Interviewer: The target is Putative ACR from Cardiobacterium: MKSLALTALTLSLAAHADHVWLHDGEAIIRAEIAADNASRMRGLMYRPWLAPGTGMLFLFDPPQPVSFWMKNTLIPLDIRYYDVAGHLVAYHLATPCLSEPCTHYPGRGRVAYVLETRARYRLIPPTQPLRLLAVPPAWR

The starting nanobody, numbered sequentially along its chain, is: QLQLVESGGGLVQAGGSLRLSCTASGSPLRMGWFRQGPGKEREFVAYILWYLGTTYYADSVKGRFTISRDNAKNTLYLQMNSLKSEDTAVYYCAAKALLSDKGLVWGKGTRVTVSS

Backbone model:
């Protein structure tokens, strides 16, 4: 029965809609969505490289106190914490951690979104509200 | 700015089925269906957490209605089976937008009439 492989491929196509396009006031970011416990726990672990202009947006619904670490994360990241409206409430420059104990990088208050991107080594990250773009940049 | 357009309403015999669609022009966090029957208050029907896929139903529709979404088409569906005359209503799509502290965004509604 040869059609089983096609059904598996169609199921994997549903996962391609797990990205959103964001603007942080300075840059456009294509962010992979991490919404369930498993994807949030894995995060960007084991990724040896992250393309410029990409990242991961972690969703917390309802908003809650969160604290991230860099266990098994191979590259330095900016970790940015946002409230429901996309206002920045905490920021950390985070370094790789390959063996415990790992530093925890806490949020502040009730956090709805966490954005991880390549470290940009800025003293202060962009502070404008994080905005969702309606279409990919190529359509602008 | 999130906008919602419903379709799929119509006239159907009791016991029949109908599928409603709602297309969003942005990224929702949650989407769902509400309905308002003749002379009644608007009531909750079903909603879905968009990225998680978790679904919730009003007791009056459990087992008969199925909410689903197609992320690639940015479209919410409501499959309504075993329709009853009391399901007659204008059905409204509603959404909470990603990265917004504003309340629900509403569609214009689509009419469903179940004849006995």
């Amino acid at each position: 029965m040869k059609s089983l492989a096609l059904t598996a491929l169609t199921l994997s196509l549903a996962a391609h809609a797990d990205h959103v396009w964001l603007h942080d006031g300075e840059a456009i970011i294509r962010a992979e969505i991490a919404a369930d416990n498993a994807s949030r726990m894995r995060g960007l672990m084991y990724r040896p490289w992250l393309a410029p202009g990409t990242g991961m947006l972690f969703l917390f619904d309802p908003p809650q106190p969160v604290s991230f670490w860099m266990k098994n994360t191979l590259i330095p990241l900016d970790i940015r914490y946002y409230d429901v409206a996309g206002h920045l409430v905490a920021y950390h420059l985070a370094t790789p951690c390959l063996s415990e104990p790992c530093t925890h990088y806490p949020g502040r208050g009730r956090v709805a979104y966490v954005l991880e991107t390549r470290a940009r080594y800025r003293l202060i990250p962009p502070t404008q509200p994080l905005r969702l773009l309606a279409v990919p940049p190529a359509w602008r | 700015q999130l906008q919602l357009v419903e379709s799929g309403g119509g006239l159907v015999q009791a016991g029949g089925s109908l599928r409603l669609s709602c297309t969003a022009s942005g990224s929702p966090l949650r989407m769902g269906w509400f309905r308002q029957g003749p002379g009644k208050e608007r009531e909750f029907v079903a909603y879905i957490l968009w990225y998680l896929g978790t679904t919730y139903y009003a007791d009056s529709v459990k087992g008969r209605f199925t909410i689903s979404r197609d992320n690639a088409k940015n479209t919410l569906y409501l499959q309504m089976n075993s329709l009853k005359s009391e399901d007659t209503a204008v059905y409204y799509c509603a959404a909470k937008a990603l990265l917004s502290d504003k309340g629900l965004v509403w569609g214009k509604g689509t009419r469903v009439t179940v004849s006995s």

Designer: Every structure and binding outcome here is a prediction, with no experimental measurement behind it.

Interviewer: In the binder's CDR3 loop, Leu99 rests against target Tyr113, Leu130 and Leu132, and its backbone hydrogen-bonds to Tyr113. Is p.Leu99Ile expected to keep, gain or lose binding?

Designer: It is predicted to gain binding, and becomes the reference. Isoleucine keeps the hydrogen bond and the packing against Tyr113 and Leu130, but leaves Leu132. The contacts don't explain the gain, though a side chain branched nearer the backbone may steady the loop.

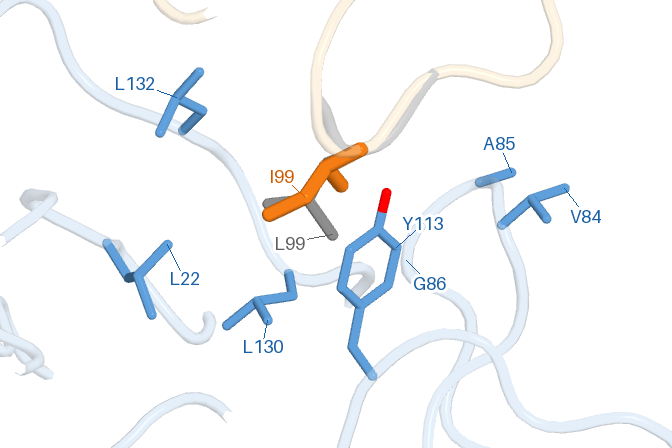
The p.Leu99Ile site, with the old side chain gray, the new one orange and target residues, including Tyr113, Leu130 and Leu132, blue. Each close-up shows one of several predicted models, with close polar atoms joined by dashes; the discussion ignores those that don't recur across predictions.

Interviewer: Binder Leu29, in CDR1, lies against target Asp61. Tell me whether p.Leu29Ile affects binding.

Designer: It seems to: predicted binding weakens, so leucine stays. Isoleucine still meets Asp61 and is similarly hydrophobic, which suggests that shape matters here.

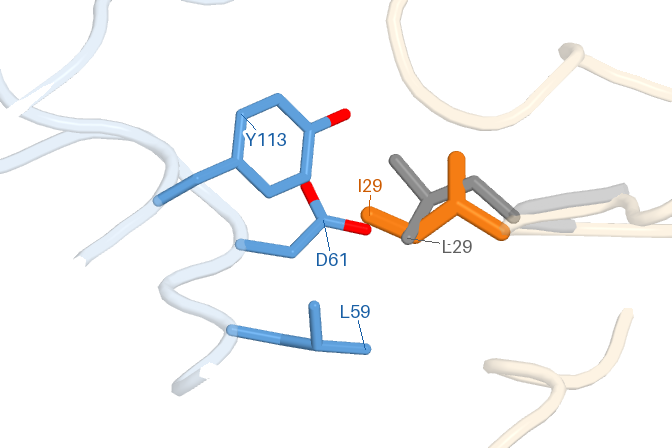
The p.Leu29Ile site with target Leu59, Asp61 and Tyr113.

Interviewer: Binder Ser100 makes a backbone-to-backbone hydrogen bond with target Val84. Does p.Ser100Asn make a better or a worse binder?

Designer: A worse one, as modelled, and the reference stands. Asparagine only grazes Val84, and the bond is gone. The larger side chain probably keeps the two backbones from lining up.

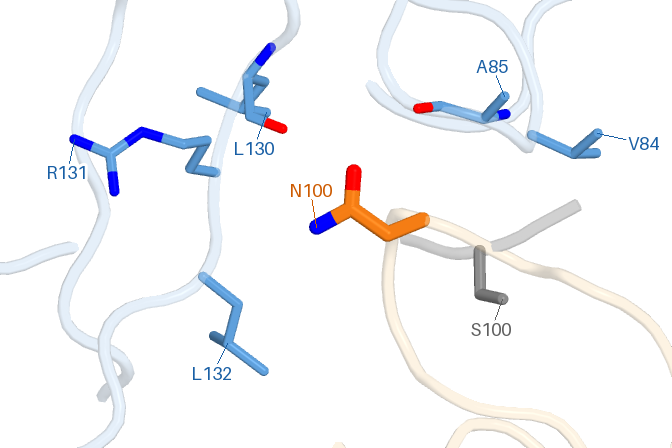
The p.Ser100Asn site with target Val84, Ala85 and Leu130.

Interviewer: Binder Leu49, in CDR2, hardly reaches target Asp61. Does the p.Leu49Lys mutant gain or lose affinity?

Designer: It gains predicted affinity and becomes the reference, with Ile99 retained. Lysine hydrogen-bonds to the backbone of Asp61. A long, positively charged donor plausibly suits this acidic loop position better than a hydrocarbon does.

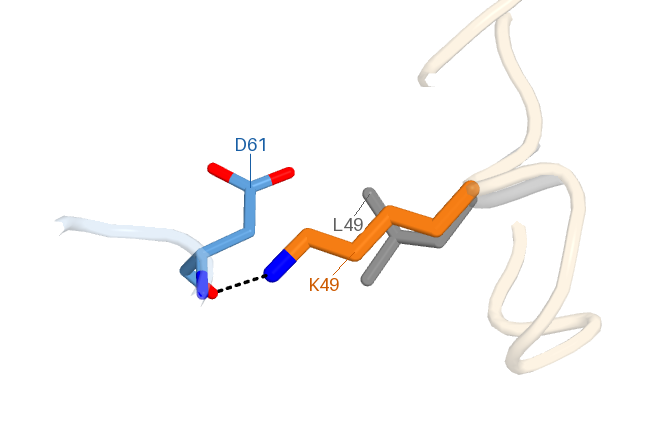
The p.Leu49Lys site with target Asp61.

Interviewer: Binder Arg30 forms a salt bridge with target Asp61, while binder Leu98 sits against target Leu59, Tyr113 and Leu132. Should p.Arg30Asn/p.Leu98Ile keep, gain or lose binding?

Designer: It is expected to lose a great deal, so neither substitution is kept. Asn30 offers Asp61 a neutral hydrogen bond in place of the salt bridge, and Ile98 holds on to Tyr113 alone. Lost charge pairing and thinner packing could both contribute, but this mutant cannot separate them.

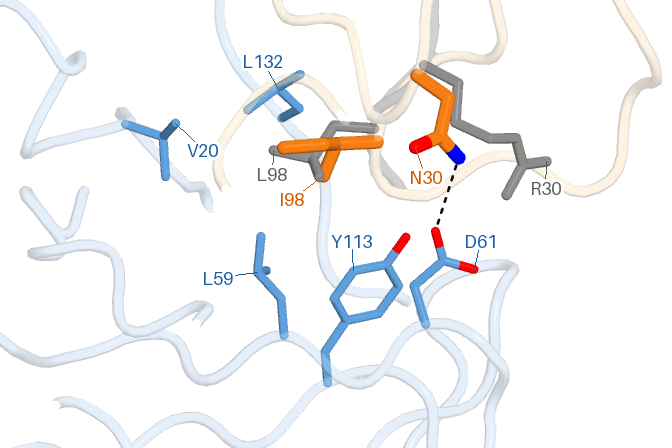
The p.Arg30Asn/p.Leu98Ile sites with target Leu59, Asp61, Tyr113 and Leu132.

Interviewer: Binder Ile99 touches target Tyr113 and Leu130, with its backbone bonded to Tyr113. Does p.Ile99Phe affect binding?

Designer: It doesn't appear to in the predictions, so isoleucine stays. Phenylalanine keeps those interactions and also reaches target Leu22, Leu57, Gly86, Arg131 and Leu132. However, binder Ser27 parts from target Leu132, and binder Leu98 from target Leu59. The ring may win its extra packing at its neighbours' expense.

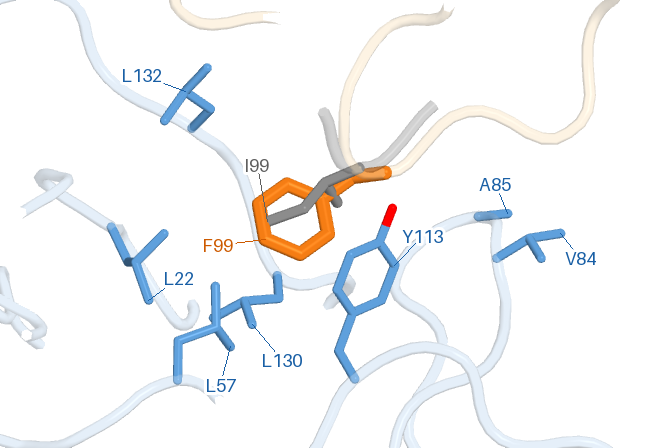
The p.Ile99Phe site with target Leu22, Leu57, Tyr113, Leu130 and Leu132.

Interviewer: Binder Leu98 nestles among target Leu59, Tyr113 and Leu132. Is p.Leu98Phe a better or a worse binder?

Designer: A worse binder by prediction, and it is set aside. The ring keeps those partners and adds target Leu57, while binder Ser27 loses touch with target Leu132. This hydrophobic patch may accommodate a ring only with some strain.

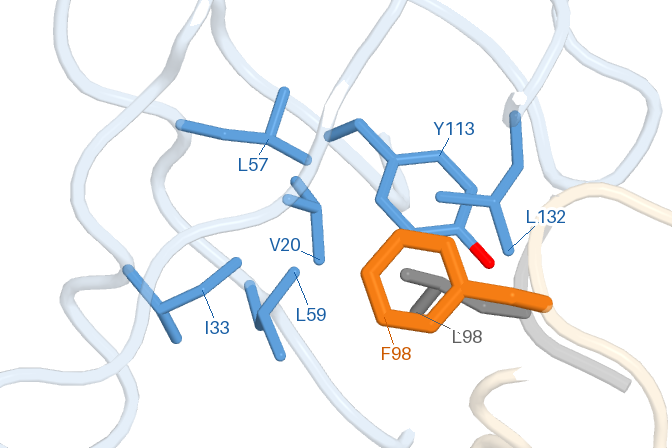
The p.Leu98Phe site with target Leu57, Leu59, Tyr113 and Leu132.

Interviewer: Binder Tyr51, in CDR2, lies across target Asp18, Ile33 and Leu59. Tell me whether p.Tyr51Phe gains or loses affinity.

Designer: Neither; computed affinity is about the same, and tyrosine stays. Phenylalanine keeps those contacts and adds target Val20, though binder Ser27 leaves target Leu132 and binder Lys49 loses its bond to target Asp61. The hydroxyl looks dispensable, with the ring probably doing the work.

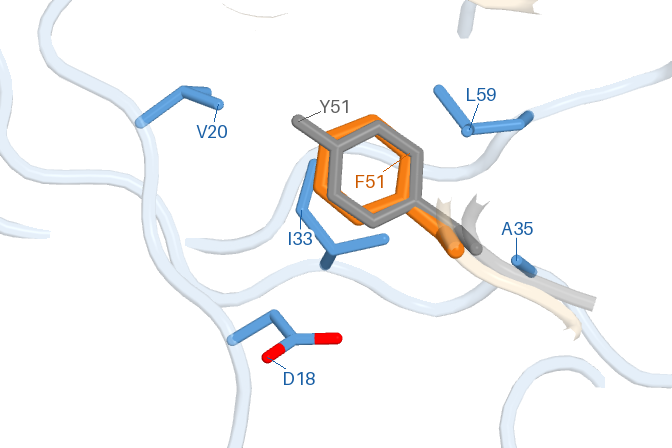
The p.Tyr51Phe site with target Asp18, Val20, Ile33 and Leu59.

Interviewer: Binder Leu29 leans on target Asp61. Is p.Leu29Tyr likely to keep, gain or lose binding?

Designer: It is predicted to lose binding, leaving the reference unchanged. Tyrosine still touches Asp61, reaches target Leu59 and hydrogen-bonds to the backbone of target Phe60. Those additions don't account for a loss; perhaps the rigid ring fits less comfortably than leucine.

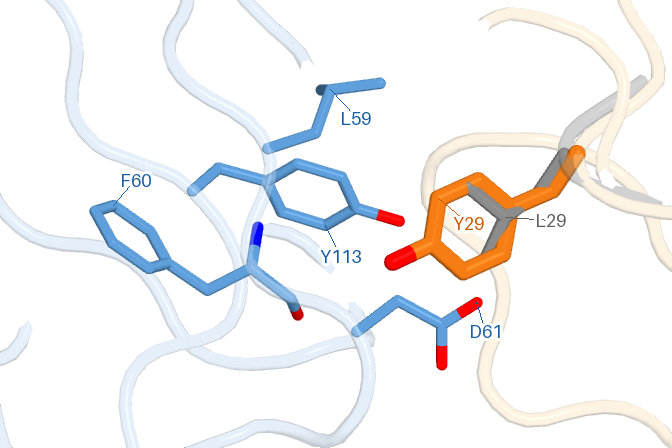
The p.Leu29Tyr site with target Leu59, Phe60 and Asp61.

Interviewer: Binder Arg30 pairs its charge with target Asp61. Does p.Arg30Val change how the nanobody binds?

Designer: It seems to: modelled binding weakens, so arginine remains. Valine is short and uncharged, and scarcely meets Asp61. Binder Lys49 also loses its hydrogen bond to that residue, so the hold on this target loop probably loosens more broadly.

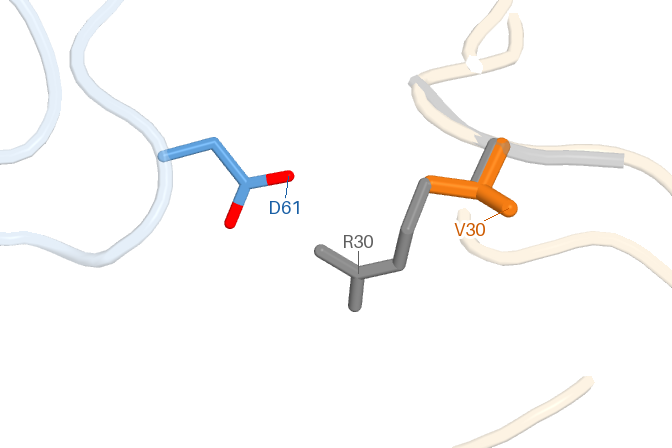
The p.Arg30Val site with target Asp61.

Interviewer: Binder Ser27, in CDR1, touches target Leu132, and binder Leu52, in CDR2, covers target Ala35 and Asp36. Does p.Ser27Arg/p.Leu52Ser make the binder better or worse?

Designer: Better, by prediction, and both substitutions enter the reference. Arg27 keeps Leu132, adds target Val20 and hydrogen-bonds to the backbone of target His19. Ser52 touches only Ala35. Arginine's reach may help, as may removing a greasy side chain from beside Asp36, but neither can be credited alone.

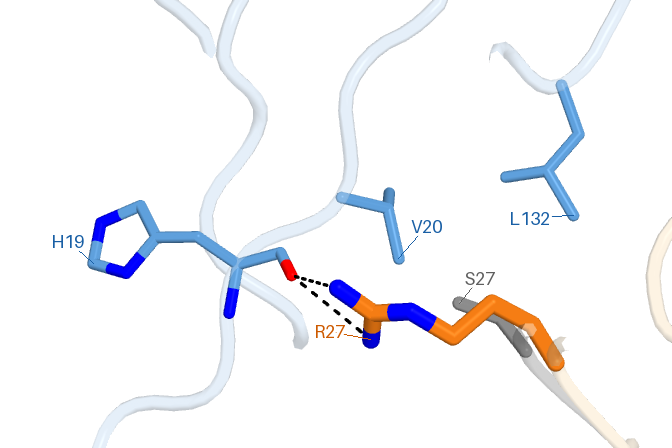
The p.Ser27Arg site with target His19, Val20 and Leu132.

Interviewer: Binder Arg27 now lies along target Val20 and Leu132 and bonds to the His19 backbone. Does p.Arg27Trp gain or lose affinity?

Designer: Neither; predicted affinity is comparable, and arginine stays. Tryptophan preserves the packing and hydrogen-bonds to the backbone of target Leu133 instead. This suggests that a large side chain with a donor can serve here without a positive charge.

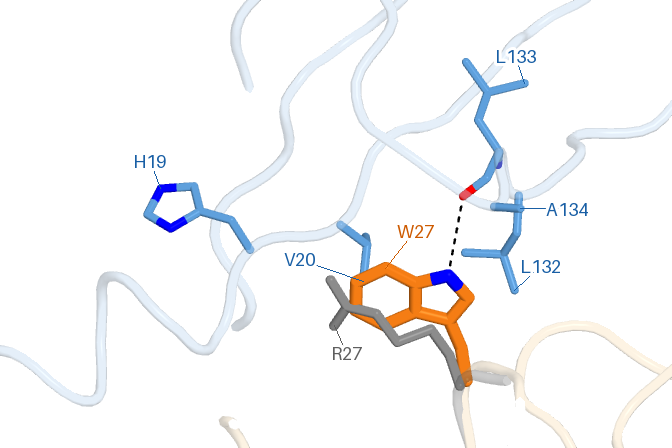
The p.Arg27Trp site with target His19, Val20, Leu132 and Leu133.

Interviewer: Binder Tyr51 contacts target Asp18, Ile33 and Leu59, and binder Ser100 pairs backbones with target Val84. Would p.Tyr51Leu/p.Ser100Asp keep, gain or lose binding?

Designer: It is expected to lose binding heavily, and is dropped. The mutant cannot be placed reliably on the target, so there are no new contacts to interpret. Removing the ring and putting a charge beside the backbone pairing are both plausible causes.

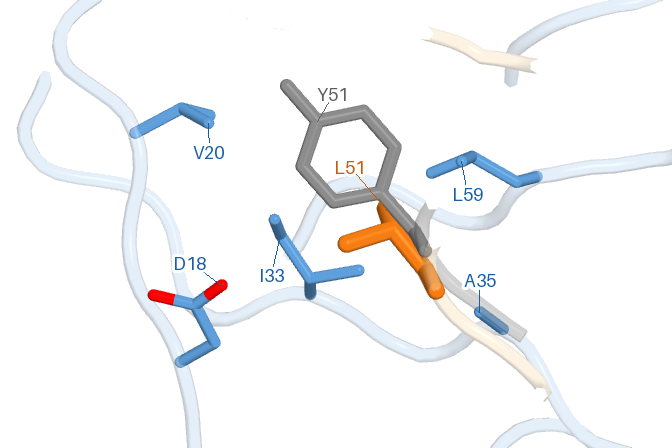
The p.Tyr51Leu site with target Asp18, Ile33 and Leu59.

Interviewer: Binder Arg30 still has its salt bridge to target Asp61. Tell me whether p.Arg30Met affects binding.

Designer: It seems to: computed binding weakens sharply, and the reference holds. Methionine only brushes Asp61. It has much of arginine's length but no charge, so together with the valine mutant it points to the salt bridge as what matters.

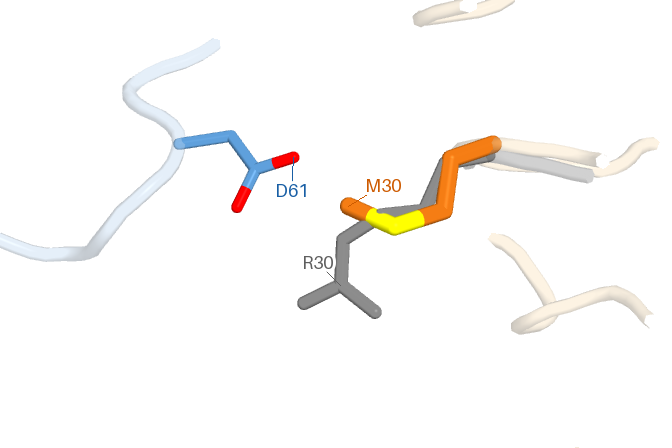
The p.Arg30Met site with target Asp61.

Interviewer: With binder Leu29 resting on target Asp61, does p.Leu29His give a better or a worse binder?

Designer: A far worse one in the predictions, so leucine is retained. Histidine also rests on Asp61, which leaves the drop unexplained by contacts. Since isoleucine and tyrosine fall short too, leucine's particular nonpolar shape may be what fits.

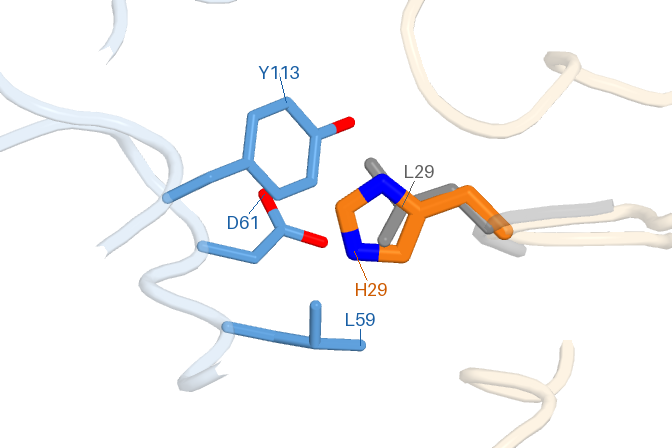
The p.Leu29His site with target Leu59, Asp61 and Tyr113.

Interviewer: The ring of binder Tyr51 spans target Asp18, Ile33 and Leu59. Does p.Tyr51His gain or lose affinity?

Designer: It loses a great deal of predicted affinity and is not kept. Histidine finds no stable contact, the binder shifts on the target, and binder Asp101 comes away from target Ala85. Given that phenylalanine is tolerated, histidine is probably too small and polar for the hydrophobic strand residues Ile33 and Leu59.

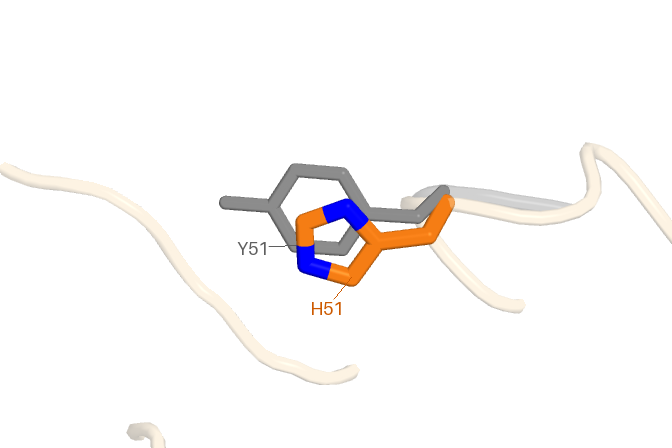
The p.Tyr51His site, with the old binder laid onto the new pose and no target residue near enough to draw.

Interviewer: Binder Leu29 meets target Asp61, and binder Leu98 meets target Leu59, Tyr113 and Leu132. Is p.Leu29Ala/p.Leu98Phe expected to keep, gain or lose binding?

Designer: A large loss is predicted, and both leucines stay. Ala29 has no lasting contact with the target, while Phe98 keeps the old partners and adds target Val20 and Leu57. Phe98 alone is unfavorable in an earlier reference, and trimming position 29 may add to that cost, though the different backgrounds leave their shares uncertain.

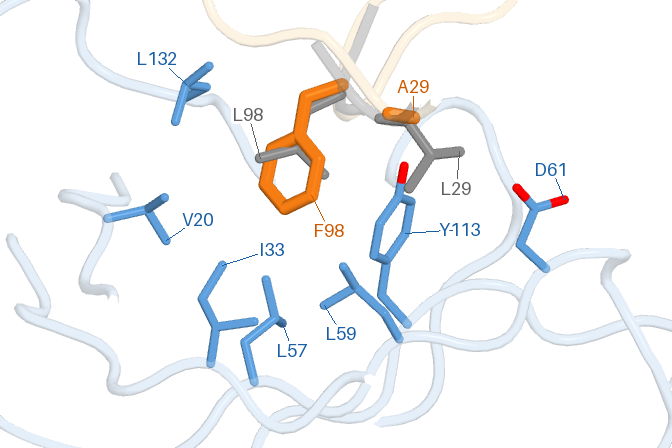
The p.Leu29Ala/p.Leu98Phe sites with target Val20, Leu57, Leu59, Asp61, Tyr113 and Leu132.

Interviewer: Which design ranks best overall?

Designer: The p.Ser27Arg/p.Leu49Lys/p.Leu52Ser/p.Leu99Ile mutant. It is predicted to bind far better than the starting nanobody, with moderate confidence in the modelled interface. Its sequence is: QLQLVESGGGLVQAGGSLRLSCTASGRPLRMGWFRQGPGKEREFVAYIKWYSGTTYYADSVKGRFTISRDNAKNTLYLQMNSLKSEDTAVYYCAAKALISDKGLVWGKGTRVTVSS

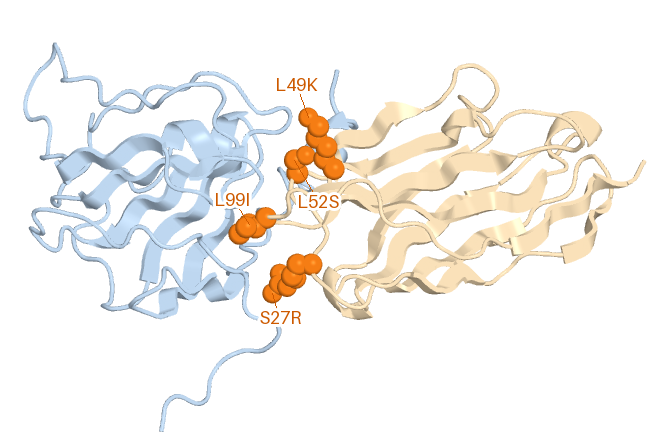
The whole final complex, with the target pale blue, the binder pale orange and the side chains that differ from the start as orange spheres.

Interviewer: What does this target want from a binder?

Designer: The predictions favor positive side chains around target Asp61: binder Arg30 for the salt bridge and Lys49 for a hydrogen bond to the target backbone, with Leu29 packed alongside.

On the target's hydrophobic surface, they favor tyrosine or phenylalanine at binder position 51, over Ile33 and Leu59. Leucine suits position 98, against target Leu59, Tyr113 and Leu132, and isoleucine or phenylalanine suits 99, with its backbone bonded to Tyr113. Next door, the binder's small Ser100 preserves the backbone pairing with target Val84. Arginine or tryptophan serves at binder position 27, over target Val20 and Leu132, although both are seen only alongside binder Ser52.

The predictions argue against removing the charge at binder position 30, replacing the leucines at 29 and 98, or putting histidine at 51 or asparagine at 100. They also give no reason to add bulk just to touch more of the target, since aromatic rings at 29, 98 and 99 can widen the contact without improving predicted binding.